Designing a minibinder for a DUF1499 protein

A tryptophan, flanked by a tyrosine and an aspartate, sits in a loop of the target, a DUF1499 domain-containing protein from Desulfonatronum. A helical minibinder of 74 residues is modelled against this loop and its surroundings. Every structure and every verdict on binding here comes from prediction, and none from experiment.

Target sequence: MSHFPSGSRIKAVNKMTLLDCPTSPNCVSSQATNPARRVEPLPYPPGQEQLALKTLLQVLRDLPRTEITEQSPSLVKAVVQSALFRFKDDLEFHFDHEAAVIHIRSASRTGYWDLGANRRRVDRIRADFTALLAKMS

Starting binder: MPEMSLEEFKRKEKEFLKALKKMKKEAKKKGISKKEYLFIRSFLSELIRIAGGYISPEDVIKVGKKLIKLFLKR

Folding the sequences together gives this model.
Amino acid sequence: MSHFPSGSRIKAVNKMTLLDCPTSPNCVSSQATNPARRVEPLPYPPGQEQLALKTLLQVLRDLPRTEITEQSPSLVKAVVQSALFRFKDDLEFHFDHEAAVIHIRSASRTGYWDLGANRRRVDRIRADFTALLAKMS
Amino acid sequence: MPEMSLEEFKRKEKEFLKALKKMKKEAKKKGISKKEYLFIRSFLSELIRIAGGYISPEDVIKVGKKLIKLFLKR
Repeated sequence: MSHFPSGSRIKAVNKMTLLDCPTSPNCVSSQATNPARRVEPLPYPPGQEQLALKTLLQVLRDLPRTEITEQSPSLVKAVVQSALFRFKDDLEFHFDHEAAVIHIRSASRTGYWDLGANRRRVDRIRADFTALLAKMS
Repeated sequence: MPEMSLEEFKRKEKEFLKALKKMKKEAKKKGISKKEYLFIRSFLSELIRIAGGYISPEDVIKVGKKLIKLFLKR
């Protein structure tokens, strides 16, 4: 016997969501509960999910020191390494097909101060994504 | 640091960014090459990332000036 009501409007809405940002200032997310950590997601035209995914992957391949570590139709993960000490920052993208946006999280694994690096990275990714998507459509 | 307020983080971050801008101007004035400057910038940024709670913007400037001086000795 299942704990989930069958056929109800409470049917599990288990869409992958991004982990919230911790208290440290080296995390931003389009789903952050703290407005100070909030960034805008990556919008795309409704119904263009495959094009949006291709565009995102190309943007990530063009970023320095960035490795895509996981990809599926609704989830992309990548790791960015710093130039000298090879500190790792985590990138995570979750497609919300209903809202036609890609939610994004950028977070440092170590240290306190990112000097705005995670926010700047998200802003760069959004700008590059928007420009490339326009070219490909 | 759960004890440091968001306001304190933002203020110190702004001061670190000013210190980095000062080092960019200093490196350019002294004729440091683009490659040497990118190393200095990366080193200072990564130092702040791990040690920013223990150092001041003045410390960053001191280290930056020492790095510039080291490259100029070549």

The binder's first helix lies against the target's W113 and L115, and its second against L84, F85 and F87. All mutations are in the binder. Each mutant is compared with the parent sequence, meaning the best design so far.

1. Problem: In helix 2, F43 rests on the target's L84 and F85. R49 touches F87, forms a salt bridge with D89 and hydrogen-bonds to the backbone of T110 and Y112. What follows from F43->I with R49->L?

Solution: Predicted affinity is much lower, and no reliable complex emerges. Isoleucine offers less surface and leucine has no polar side-chain group; either could be responsible.

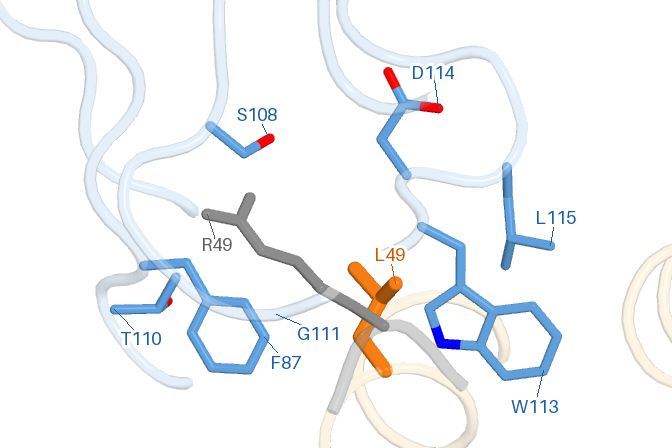
R49->L near the target's F87, T110 and W113, with the old side chain gray, the new one orange and target residues blue. The close-ups each come from a single predicted structure, whose polar contacts are dashed; some don't hold up in repeat predictions, and the text doesn't count them.

2. Problem: F9, in helix 1, lies against the target's P25 and W113, while I61, in helix 3, has no lasting target contact. How do F9->Q and I61->M fare?

Solution: The calculation is indifferent, so the parent sequence stays. Q9 hydrogen-bonds to Y112 and, through a backbone bond, to W113, perhaps offsetting the lost ring. M61 remains uninvolved.

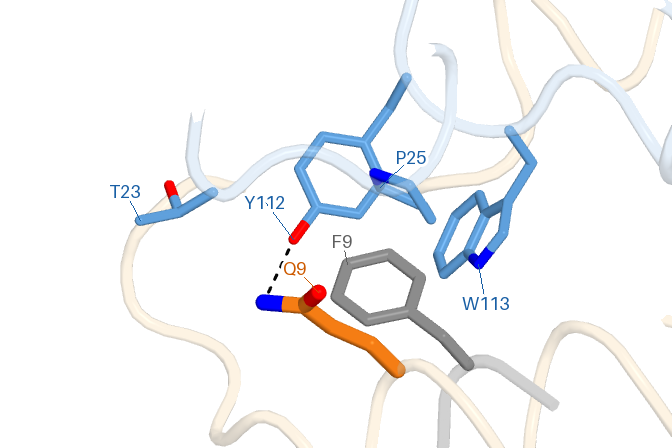
F9->Q with the target's P25, Y112 and W113.

3. Problem: The binder's L17 only grazes the target's L115, and L47 only grazes F85. What do L17->A and L47->R do?

Solution: The mutant is strongly disfavored by the calculation and finds no convincing placement. Such faint contacts hardly explain this; the leucines may support the binder's own fold.

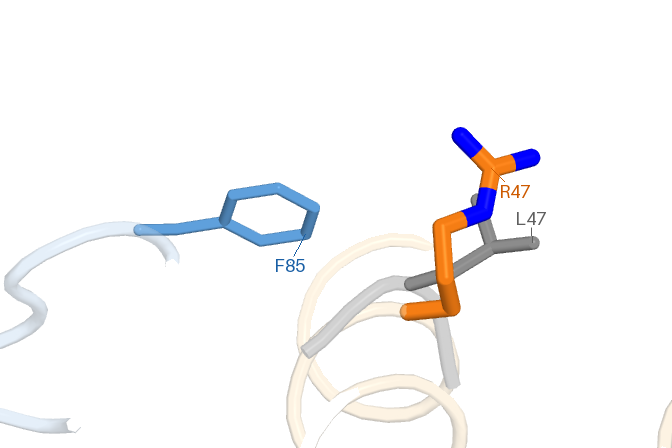
L47->R beside the target's F85.

4. Problem: K12, in helix 1, leans on the target's W113. Does K12->I matter?

Solution: Predicted affinity is essentially unchanged, and the mutation is set aside. I12 also touches W113, suggesting that either side chain supplies enough hydrocarbon.

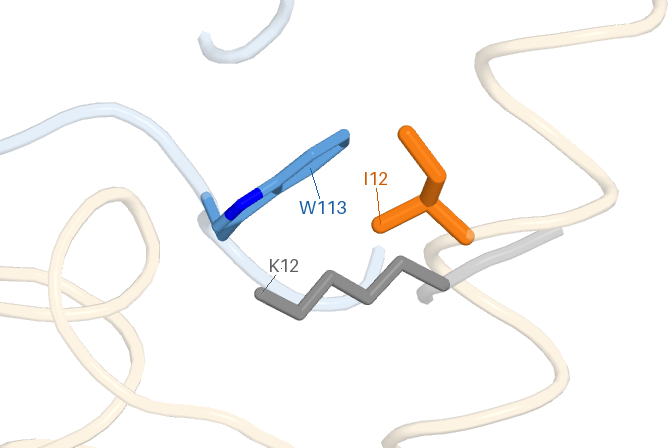
K12->I beside the target's W113.

5. Problem: E46, in helix 2, hydrogen-bonds to the target's S82 and the backbone of A83, L84 and F85, and touches F87. What happens with E46->K?

Solution: Predicted affinity is far lower, with no dependable binding arrangement. A carboxylate can accept hydrogen bonds from several backbone NH groups, whereas lysine's side chain only donates, so an anchor is probably lost.

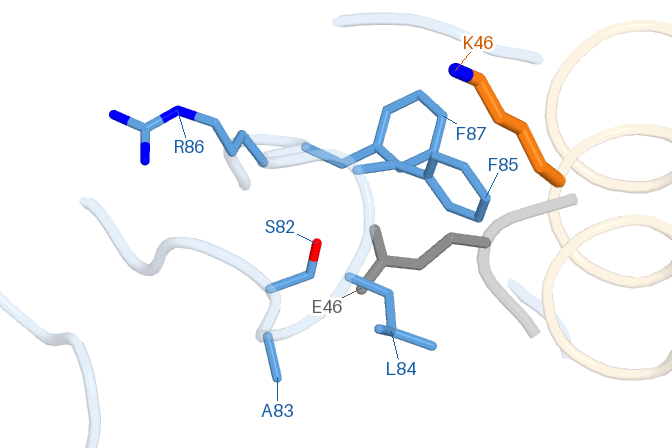
E46->K at the target's S82 to F87.

6. Problem: E46->Q puts an amide against that same target loop, and L20->N replaces a helix 1 leucine that brushes L115. What is the result?

Solution: The calculation heavily disfavors the pair and settles on no clear complex. Glutamine lacks the charge and one accepting oxygen, though a polar residue at 20 might also unsettle the binder's core.

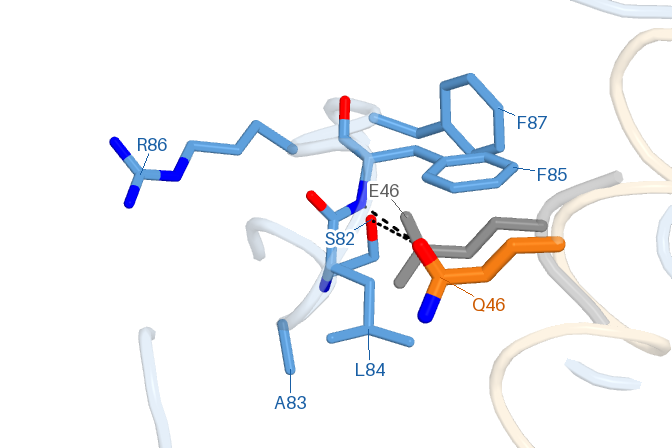
E46->Q at the target's S82 to F87.

7. Problem: E13 touches the target's W113 and L115 and bonds to the G116 backbone, but sits near the like-charged D114. What if E13->G accompanies F9->Q, replacing the ring on P25 and W113?

Solution: Predicted affinity holds about level, and neither mutation is kept. G13 makes little contact, while Q9 hydrogen-bonds to R37, Y112 and the T23 backbone. Gains and losses may cancel.

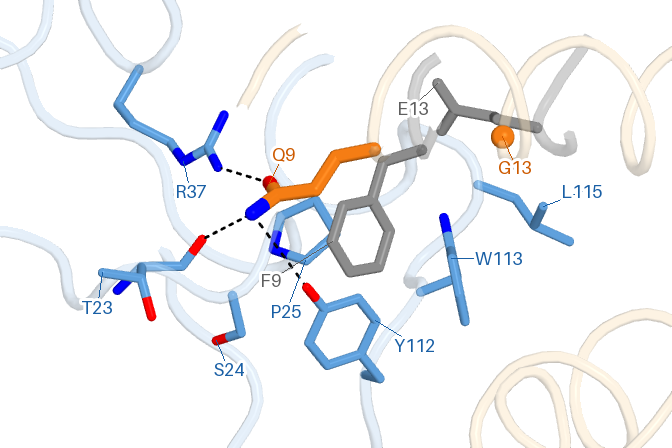
F9->Q and E13->G with the target's T23, R37, Y112, W113 and L115.

8. Problem: E46->W replaces the glutamate bonded to the target's S82 loop, and Y54->M changes a loop residue that skims Y112. How does this mutant compare?

Solution: It is sharply disfavored by the calculation, yielding no trustworthy structure of the complex. A bulky indole presumably cannot reproduce the carboxylate's bonds, although M54 may share the blame.

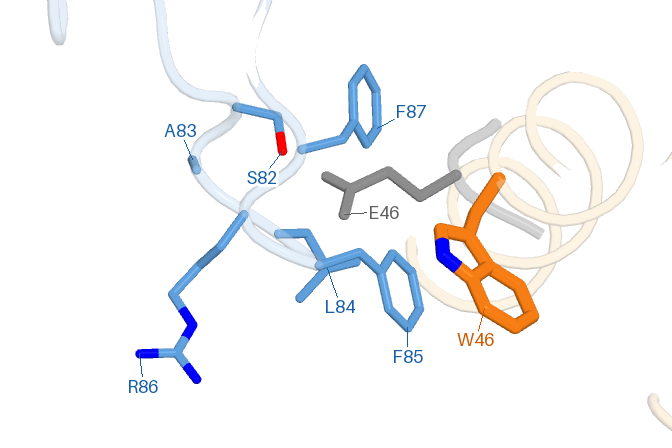
E46->W at the target's S82 to F87.

9. Problem: G53, in the loop after helix 2, scarcely reaches the target's W113. What does G53->P bring?

Solution: Predicted affinity is higher, and this becomes the parent sequence. P53 sits against both Y112 and W113. Proline's ring suits aromatic faces and may also stiffen the binder's loop.

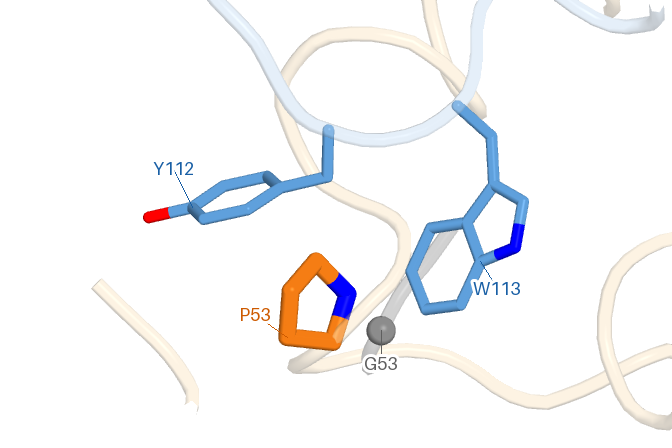
G53->P with the target's Y112 and W113.

10. Problem: F43->W enlarges the ring on the target's L84 and F85, and E46->D shortens the acid bonded to their backbone. Where does that leave the binder?

Solution: Its predicted affinity is much lower, and its position on the target is uncertain. Aspartate may fall short of the loop, or tryptophan may crowd it.

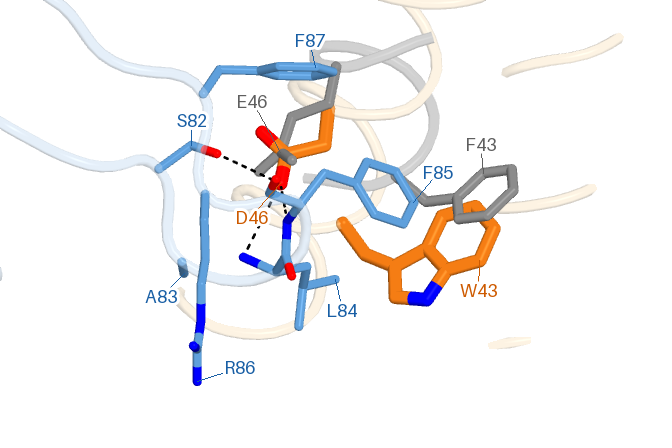
E46->D and F43->W at the target's S82 to F87.

11. Problem: F9 contacts the target's P25 and W113, while R49 touches F87, pairs with D89 and shares a backbone bond with Y112. What comes of F9->Q with R49->H?

Solution: The calculation strongly favors this mutant, and both mutations enter the parent sequence. Q9 bonds to T23, R37 and Y112. H49 gives up the salt bridge but hydrogen-bonds to N26, S108 and the T110 backbone, and nestles against G111 through D114. A compact polar ring seems to suit this recess. Earlier Q9 mutants were neutral, which points toward H49, though the two may cooperate.

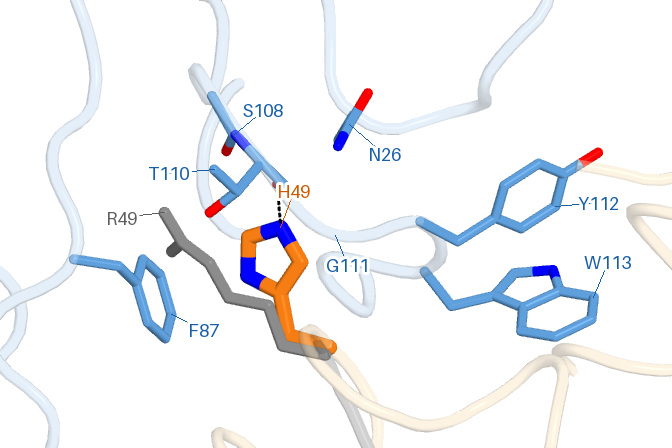
R49->H with the target's N26, S108, T110 and Y112.

12. Problem: M4, near the binder's N-terminus, touches the target's Y112 and W113, and K12 touches W113. What is the effect of M4->F with K12->I?

Solution: The pair is favored by the calculation and is carried forward. Both residues keep their partners, and E13 no longer lies close to D114. Since K12->I alone made no difference earlier, aromatic packing by F4 is the likelier contributor.

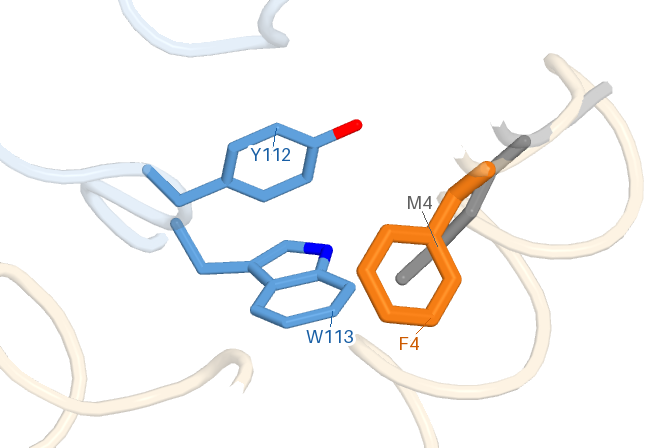
M4->F with the target's Y112 and W113.

13. Problem: E13 lies on the target's W113 and L115, and P53 on Y112 and W113. How do E13->V and P53->I perform?

Solution: Predicted affinity is far lower. V13 retains only W113, I53 loses steady contact, and Q9 and H49 shed some hydrogen bonds. Position 13 tolerated glycine alongside Q9, so the missing proline is a suspect, but valine's branching could also interfere.

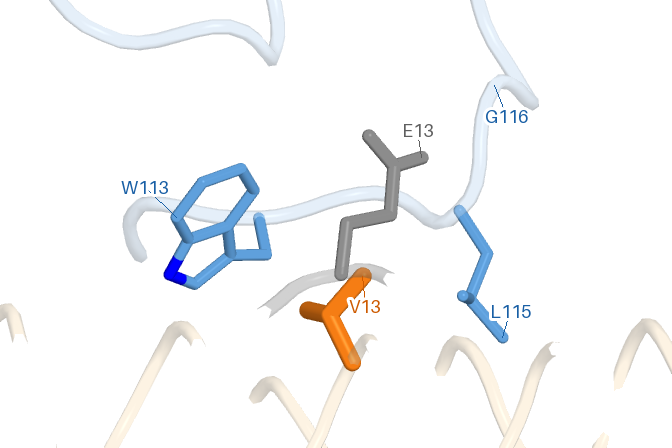
E13->V with the target's W113, L115 and G116.

14. Problem: F4 spans the target's Y112 and W113, and I12 meets W113. What about F4->M with I12->F?

Solution: The calculation disfavors this by a wide margin. M4 and F12 both touch W113, but positions 4 and 9 stop packing on Y112, and P53 leaves W113. Moving the ring from 4 to 12 may shift the fit around this aromatic pair.

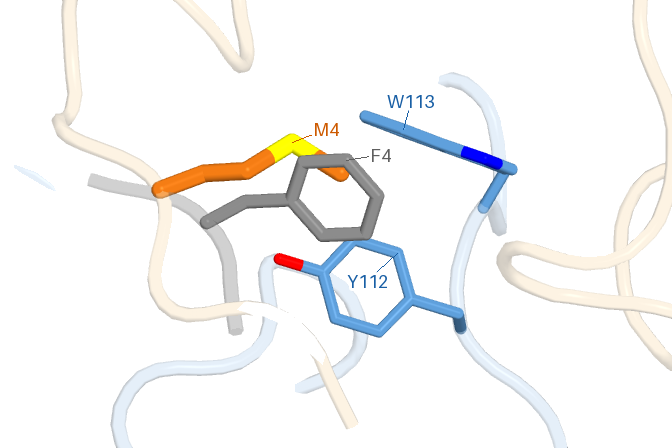
F4->M with the target's Y112 and W113.

15. Problem: F4->W enlarges the ring on the target's Y112 and W113, while E46->I changes the residue bonded to S82 through F85. What is the verdict?

Solution: Predicted affinity is much lower. I46 touches F85 and F87 without any hydrogen bonds, while W4 and Q9 both lose Y112. Nonpolar contact apparently cannot replace the carboxylate, though W4 may also fit poorly.

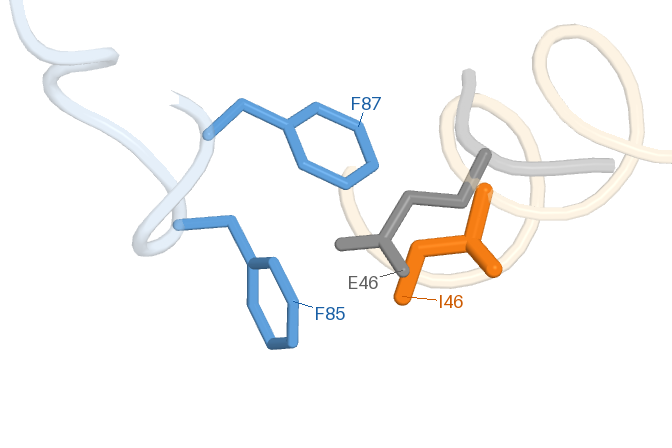
E46->I with the target's F85 and F87, the old binder laid onto the new pose.

16. Problem: F4 covers the target's Y112 and W113, and Q9 bonds to T23, R37 and Y112. What do F4->L and Q9->R produce?

Solution: This mutant is strongly disfavored by the calculation. Neither new residue touches Y112, and R9, while keeping the T23 bond, brings positive charge near R37. Repulsion and lost aromatic packing are both plausible causes.

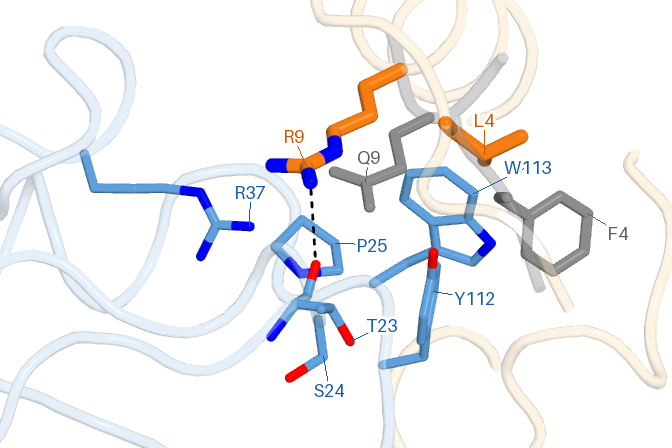
Q9->R and F4->L with the target's T23, R37, Y112 and W113.

17. Problem: E3, in the N-terminal loop, makes no persistent target contact. Does E3->D change anything?

Solution: Predicted affinity stays about the same, and the parent sequence stands. D3 likewise has no steady partner, which probably explains the tolerance.

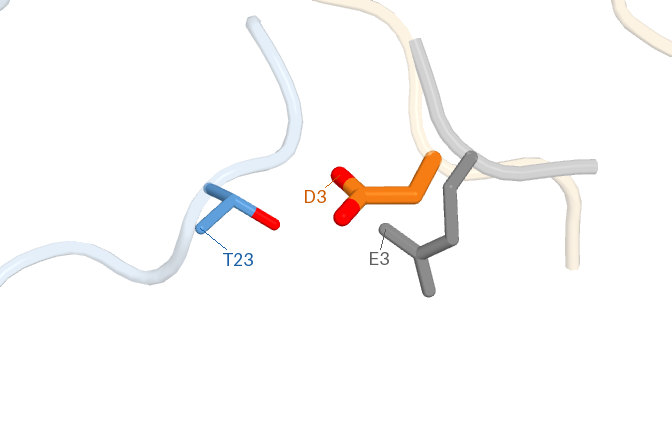
E3->D with the target's T23.

The best design is mutant 12, carrying M4->F, F9->Q, K12->I, R49->H and G53->P. Its interface is confidently modelled, and its predicted affinity is far higher than the starting binder's.

Final binder: MPEFSLEEQKRIEKEFLKALKKMKKEAKKKGISKKEYLFIRSFLSELIHIAGPYISPEDVIKVGKKLIKLFLKR

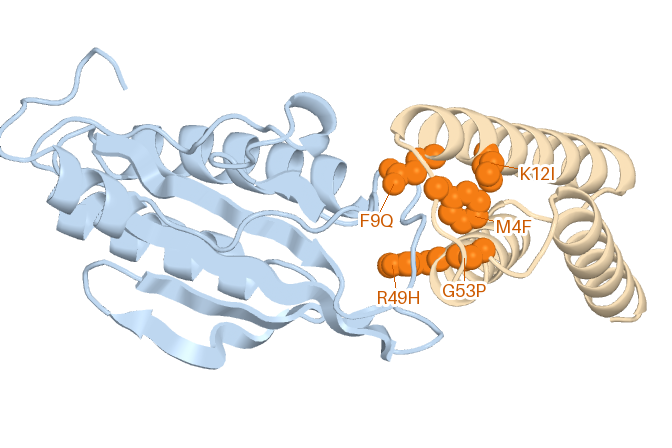
The final complex, with the target pale blue, the binder pale orange and side chains that differ from the start as orange spheres.

What does this target want? At its S82 to F87 stretch, the predictions favor glutamate at binder position 46, bonded to the backbone and surrounded by the nonpolar F39, F43 and I50. Around its Y112 and W113 they favor close-fitting rings, proline at 53 and probably phenylalanine at 4. They also favor histidine at 49, reaching N26 and S108, together with a neutral glutamine at 9 that bonds to T23, R37 and Y112. Position 12 accepts lysine or isoleucine, and position 3 either acid.

Above all, the predictions argue against replacing E46, since every mutant that does so is strongly disfavored. More tentatively, because these mutations come in pairs, they discourage positive charge beside the target's R37, leucine at 49, resizing F4 or F43, and giving up the binder's leucines at 17, 20 and 47.